# Fitting a helical minibinder to TraR

How does a small protein grip a surface where greasy and charged side chains lie next to each other? That is the problem posed by this site on TraR, a conjugal transfer protein from Comamonadaceae. Its helices display leucines, alanines and a tyrosine among acids and arginines, and a binder has to cover the former while accommodating the latter.

The target sequence is: MTLIAASNPLTRELAEKLRLRQAELRAMLQEAAGANIAGDNPPEVLDFKDVAAEETRAVVDEAAYAHATDELSRIVLALRRVEDGTYGLCEDCGEAIDERRLRALPATPFCTACQTIHERPGTPRR

Our starting point is an 84-residue minibinder: SEDKKIERLYRLAKKLYNFLKNVLEYEKDPEERREYLILIRRIVRFIERRVDESESKNKELERIIKRMLRDMERIIEEELEKEQ

The two are predicted to dock like this:
Amino acid sequence: MTLIAASNPLTRELAEKLRLRQAELRAMLQEAAGANIAGDNPPEVLDFKDVAAEETRAVVDEAAYAHATDELSRIVLALRRVEDGTYGLCEDCGEAIDERRLRALPATPFCTACQTIHERPGTPRR
Amino acid sequence: SEDKKIERLYRLAKKLYNFLKNVLEYEKDPEERREYLILIRRIVRFIERRVDESESKNKELERIIKRMLRDMERIIEEELEKEQ
Repeated sequence: MTLIAASNPLTRELAEKLRLRQAELRAMLQEAAGANIAGDNPPEVLDFKDVAAEETRAVVDEAAYAHATDELSRIVLALRRVEDGTYGLCEDCGEAIDERRLRALPATPFCTACQTIHERPGTPRR
Repeated sequence: SEDKKIERLYRLAKKLYNFLKNVLEYEKDPEERREYLILIRRIVRFIERRVDESESKNKELERIIKRMLRDMERIIEEELEKEQ
């Protein structure tokens, strides 16, 4: 029973979902406000001259980059786990992650119990 | 406030650096690596502009961010040149 996890049907399905999500995030970042401005070319379309509008746009871009960076980083690691046969195993305890959780969160590295520990610092950030 | 902005940019830079390390260590497909490196470079340049525009008094944090960005830019350019 030596396992090559990449042959598991659930793993194959979820790996494909991860690759599609990866492509979505890349496309979204390329088309986010100012994507063609983020390259080397100067912008051709002038936005509002209002300083407040420019700052709002920058904050939206900041949030989009933070979100995409987090999710893409998790996807890279999840796909590596697919390749090395450990996908679906909790990084903390080694137990199998519940199928319903994996379907809802394909890139999760933790089972529900261990995820709760990471989210329970005892004191909420305030 | 400007101090909260620089702290947010610091956290984003840290996330980005971690992402870069994970890409370099775990992404073996050359085309996927290249696409991630280009994406990360765009975000590095975005953070640079936001830090340069910042009027924060926390100059030490600003220096830390700029060092991280310079390091990432150097790494990215080296990796992209290998693939071309």

Every structure here is a model, and every gain, loss or lack of effect is a computed estimate, with no measurement behind it. Each candidate is compared with the parent sequence, meaning the best design up to that point.

## Around the target's Glu62 and Tyr65

We begin with Leu12→Glu, on the binder's first helix, where the leucine rests against the target's Tyr65 and Ala66. This change is predicted to be strongly deleterious. The glutamate gives up both contacts and sits near the target's Glu62, acid beside acid. On the second helix, the binder's Phe46 also loses touch with the target's Asp61 and Glu62. The likely cost is twofold, lost nonpolar burial and added repulsion, and we keep the leucine.

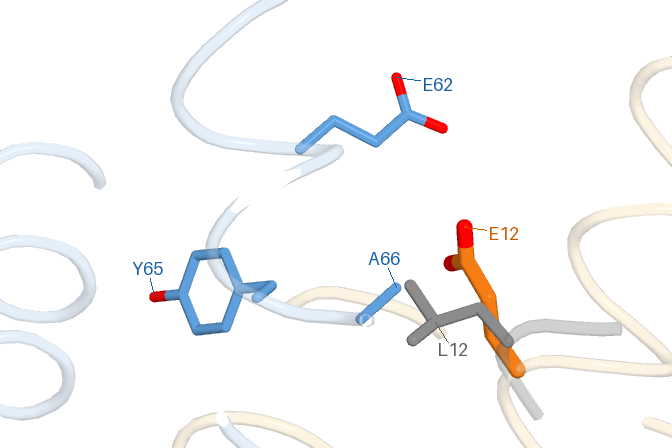
Leu12→Glu beside the target's Glu62, Tyr65 and Ala66, with the old side chain in gray, the new one in orange and target residues in blue. Each close-up shows one of several predicted models, with close polar atoms joined by dashes; the discussion ignores those that don't recur across predictions.

Now take Phe46→Trp. The binder's phenylalanine lies across the target's Asp61, Glu62 and Tyr65. The prediction is neutral. Tryptophan keeps Glu62 and Tyr65, leaves Asp61, and reaches the target's Asn36 and Ala58. The larger ring seems to find room without earning anything, so the parent sequence stands.

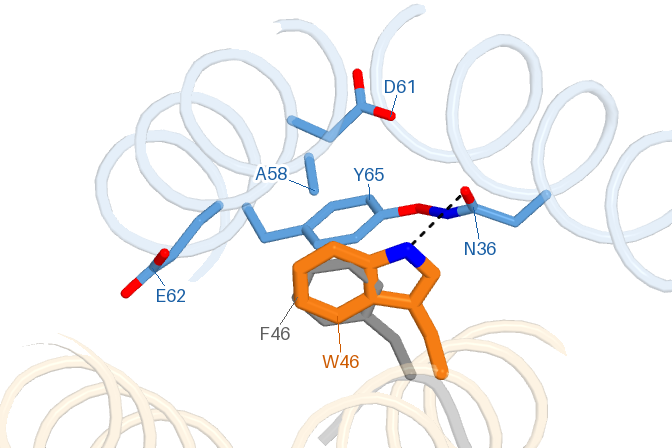
Phe46→Trp with the target's Asn36, Ala58, Asp61, Glu62 and Tyr65.

Phe46→Leu replaces that same ring, and its contacts with Asp61, Glu62 and Tyr65, with a smaller, branched side chain. This one is predicted to be beneficial, and it becomes the parent sequence. Leucine holds on to Tyr65 and withdraws from the acids. Nearby, the binder's Arg49 gains a salt bridge to the target's Asp40, while its Ile43 leaves Tyr65 and its Arg50 loses a bridge to Glu55. Both aromatic rings press against Glu62, so one plausible reading is that leucine covers the tyrosine without crowding a carboxylate that prefers water or a charged partner.

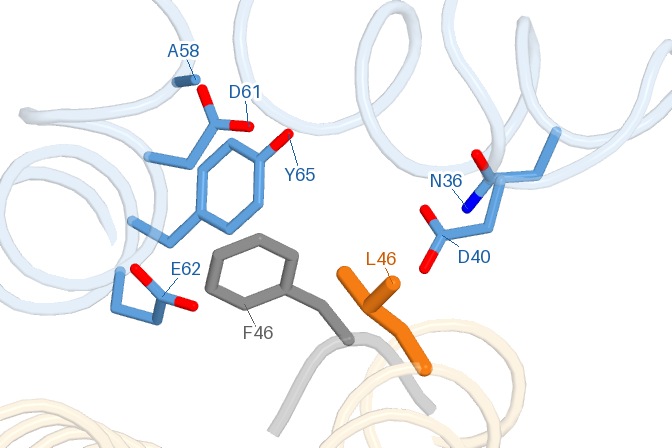
Phe46→Leu with the target's Asn36, Asp40, Ala58, Asp61, Glu62 and Tyr65.

## Along the target helix from Thr69 to Arg80

Lys28→Val falls in a binder loop, where the lysine only grazes the target's Arg80. It is predicted to be neutral, and we leave it behind. Valine makes no lasting contact, and removing a positive charge near the arginine brings no evident reward, perhaps because both are exposed to water. The binder's Arg49 also loses its bridge to Asp40, which suggests that this bridge matters little.

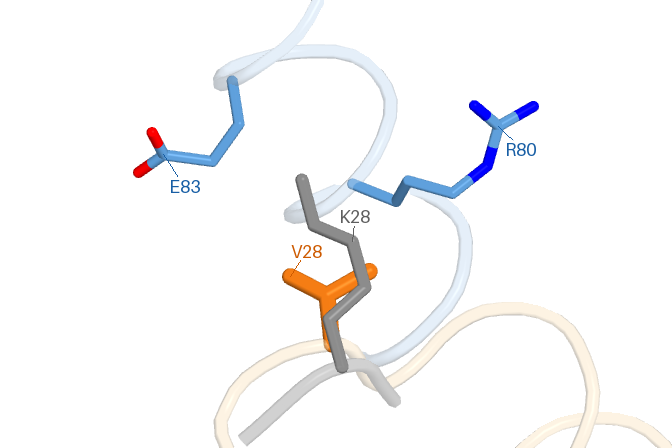
Lys28→Val near the target's Arg80 and Glu83.

On the first helix, Phe19→Leu alters a side chain that sits against the target's Thr69, Leu72 and Ser73. The models predict a beneficial effect, so the new parent sequence carries both Leu19 and Leu46. Leucine keeps the same partners and adds a hydrogen bond with Ser73 that involves the backbone. The binder's Leu16 now meets Thr69, and its Asn22 bonds to the backbone of Ser73, although the Arg49 bridge drops away. The smaller side chain probably lets the helices settle together more snugly.

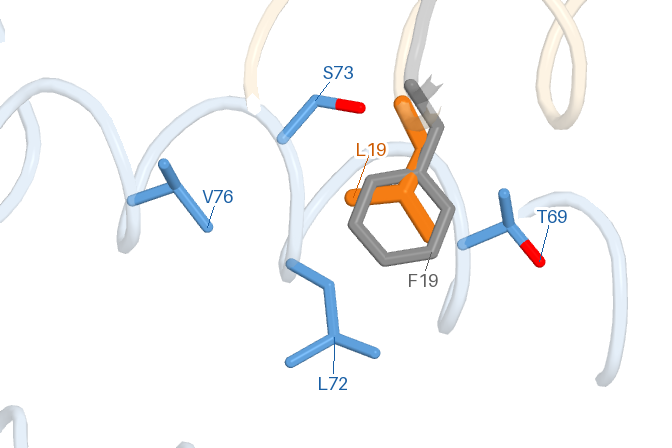
Phe19→Leu with the target's Thr69, Leu72, Ser73 and Val76.

## Facing the target's Leu29 and Ala33

On the binder's second helix, Arg42 leans on the target's Ala33, and we try Arg42→Lys. The predicted effect is neutral. Lysine makes the same contact, as we might expect when the partner is a methyl group with no use for arginine's charged tip. Arginine stays.

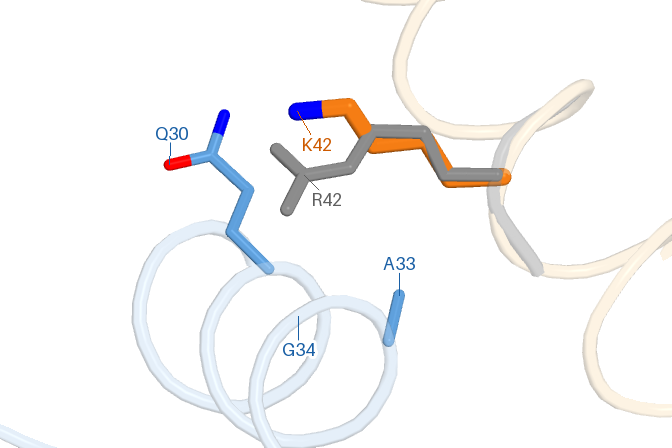
Arg42→Lys with the target's Gln30, Ala33 and Gly34.

Arg42→Ala removes most of the side chain that meets Ala33. This too is predicted to be neutral and is not adopted. Alanine hardly reaches the target, so neither the charge nor the contact appears to contribute much.

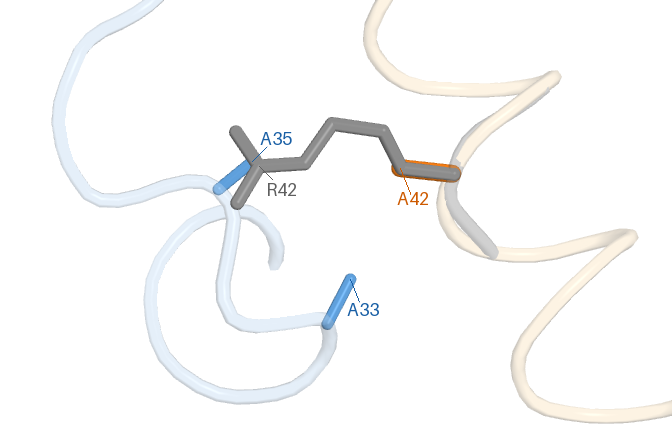
Arg42→Ala near the target's Ala33 and Ala35, with the old binder laid onto the new pose.

Next door, Ile43→Val trims a carbon from the binder residue that touches the target's Leu29. The candidate comes out neutral in the prediction. Valine merely brushes Leu29 and Ala33, and contacts fade between the binder's Arg42 and Ala33, and between its Arg8 and the target's Val59. A little looseness seems tolerable here, but with nothing gained we keep isoleucine.

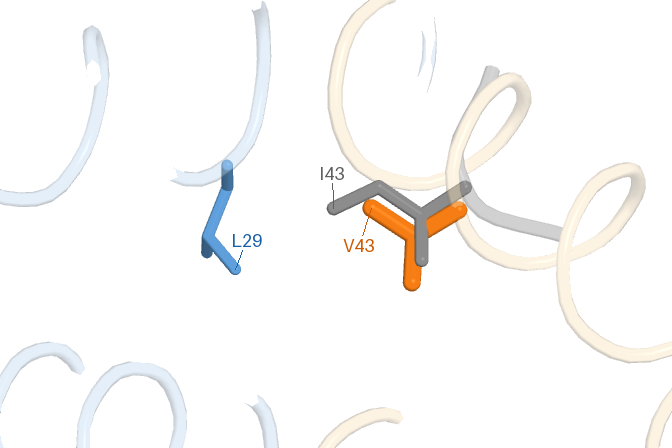
Ile43→Val beside the target's Leu29.

## The flanks of the interface and the binder's third helix

Lys15→Ala takes a first-helix lysine that touches the target's Thr69 and Asp70 and forms a salt bridge with the latter. The change is predicted to be neutral, leaving the parent sequence as it is. Alanine retains only the Thr69 contact. A surface ion pair competes with water, which may be why losing this one costs so little.

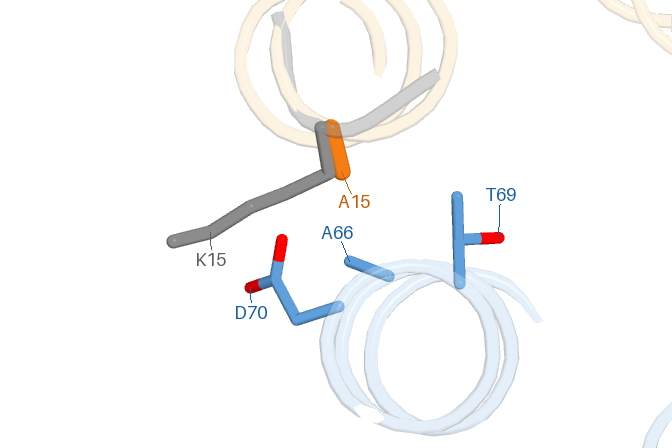
Lys15→Ala with the target's Ala66, Thr69 and Asp70.

Leu61→Ala lies on the binder's third helix, where the leucine has no persistent contact with TraR. Here the prediction is neutral, and leucine stays. Alanine likewise stays clear of the target, though the binder's Arg50 gains some contact with Glu62. Distance from the interface probably explains the indifference.

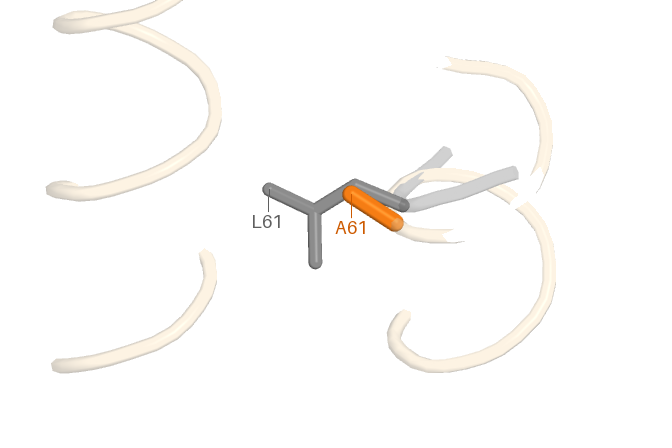
Leu61→Ala, with no target residue close enough to be drawn.

Near the start of the first helix, Lys5→Arg replaces a lysine that just skims the target's Glu62. We get a neutral prediction and keep the lysine. Arginine does lie against Glu62 and form a salt bridge, while the binder's Arg8 loses Val59. But Arg8 and Arg50 already pair with that glutamate, so another positive partner may be redundant.

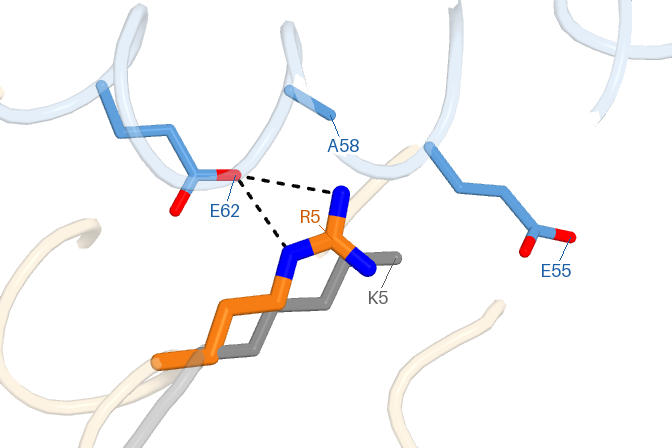
Lys5→Arg with the target's Glu55, Ala58 and Glu62.

At the other end of that helix, Tyr26→Gln removes a ring lying against the target's Leu77 and Arg80. Neutral is the predicted outcome, and the change is not carried forward. Glutamine keeps both contacts and adds a hydrogen bond with Arg80 involving the backbone. The binder's Asn22 trades its bond to the Ser73 backbone for contact with Leu77. These exchanges may roughly cancel, and the ring itself looks dispensable.

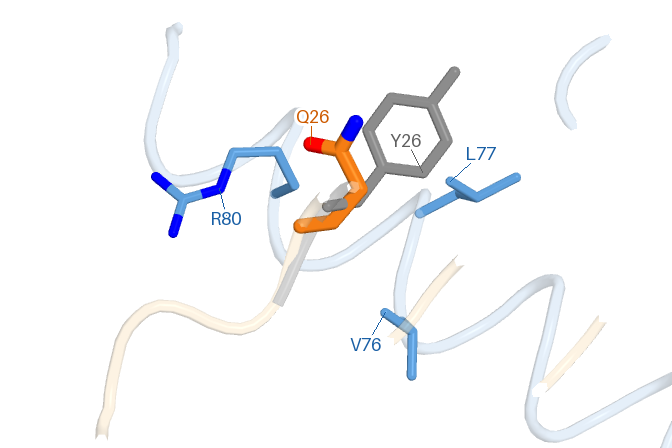
Tyr26→Gln with the target's Val76, Leu77 and Arg80.

## The outer contacts of the binder's second helix

Arg49→Ile puts a nonpolar side chain where arginine makes only glancing contact with the target's Asn36. It is predicted to be neutral, so arginine remains. Isoleucine is just as loosely engaged, and presumably buries too little surface to matter.

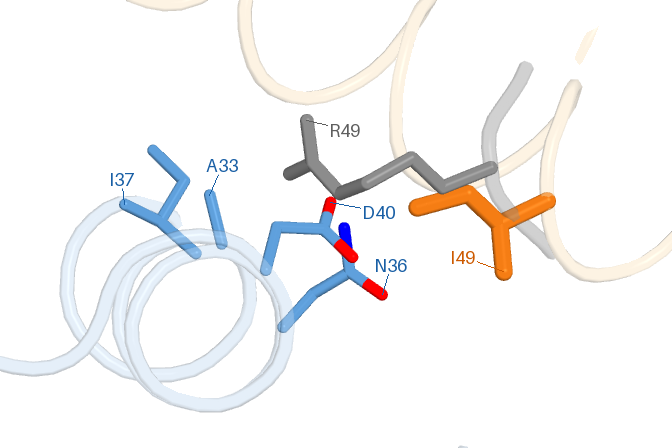
Arg49→Ile near the target's Ala33, Asn36, Ile37 and Asp40.

With Arg42→Ile we return to the binder residue resting on the target's Ala33. The prediction is again neutral, and the parent sequence holds. Isoleucine preserves that contact, while the binder's Arg8 slips off Val59. Lysine, alanine and isoleucine all do about as well as arginine, suggesting that this position has little to grip.

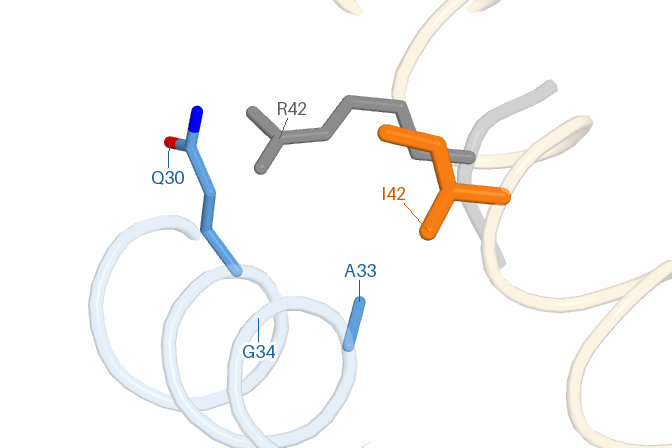
Arg42→Ile with the target's Gln30, Ala33 and Gly34.

Arg49→Gln offers an uncharged polar group in place of the arginine that grazes the target's Asn36. This candidate is also predicted to be neutral and is set aside. Glutamine lightly touches the target's Ile37 and Ala38, and the binder's Arg42 leaves Ala33. Like isoleucine, it appears too peripheral to make a difference.

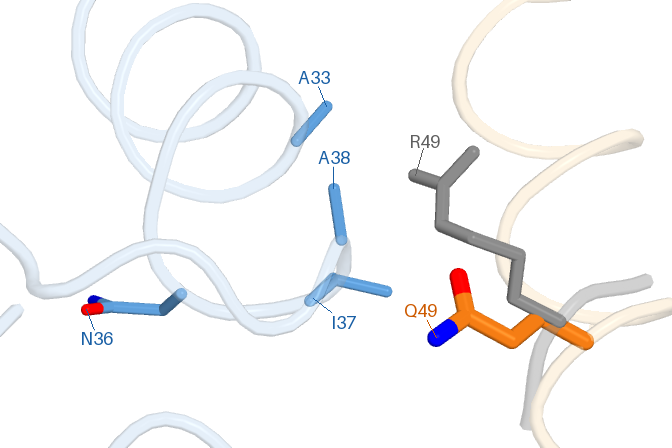
Arg49→Gln near the target's Ala33, Asn36, Ile37 and Ala38.

Glu32→Lys reverses the charge of a binder residue that forms a salt bridge with the target's Arg26. The reversal is predicted to be neutral, and glutamate stays. Lysine loses the bridge and only brushes the target's Gln22 and Arg26. Its flexible chain may avoid the like charge, while the binder's Glu35 is still there to pair with Arg26.

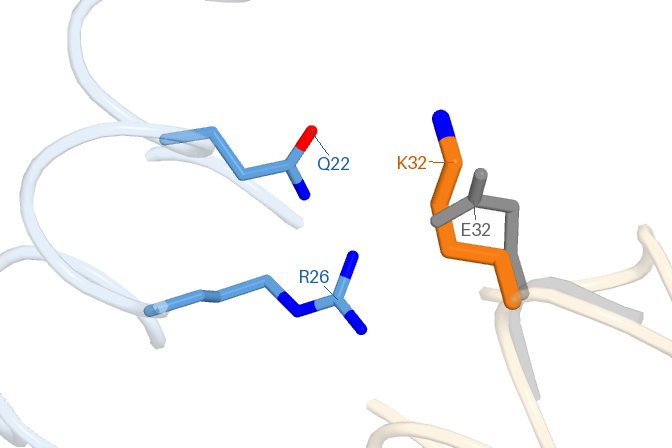
Glu32→Lys near the target's Gln22 and Arg26.

## What this surface asks of a binder

The best design carries Phe19→Leu/Phe46→Leu. It is predicted to improve on the starting design, and its interface is modelled with confidence.

Its sequence is: SEDKKIERLYRLAKKLYNLLKNVLEYEKDPEERREYLILIRRIVRLIERRVDESESKNKELERIIKRMLRDMERIIEEELEKEQ

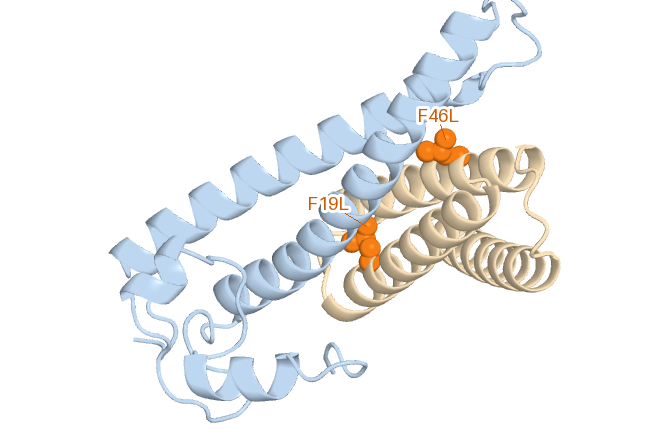
The whole final complex, with the target in pale blue, the binder in pale orange and the side chains that differ from the start as orange spheres.

The predictions favor medium-sized aliphatic side chains at the heart of the interface: the binder's Leu12 against the target's Tyr65 and Ala66, Leu19 against Thr69, Leu72 and Ser73, and Leu46 against Tyr65 and Asn36. Leucine is preferred to phenylalanine at both 19 and 46, and tryptophan at 46 adds nothing. What they most clearly disfavor is an acid at position 12, next to the target's Glu62.

Other binder residues complete the modelled interface but are never varied, so their importance is untested. Leu16 meets Thr69, Asn22 bonds to Ser73, Tyr36 bonds to Gln22 and lies against Arg26, Leu72 and Val76, and Leu39 covers Arg26, Leu29 and Gln30. Arg8 and Arg50 pair with the target's Glu62, and Glu35 with its Arg26.

Binder positions 5, 15, 26, 28, 32, 42, 43, 49 and 61 tolerate the single changes tried, including ones that make or break a salt bridge. For this target, the predictions favor getting the size of the central nonpolar side chains to fit, and keeping negative charge out of that patch, over adding ion pairs around the edge.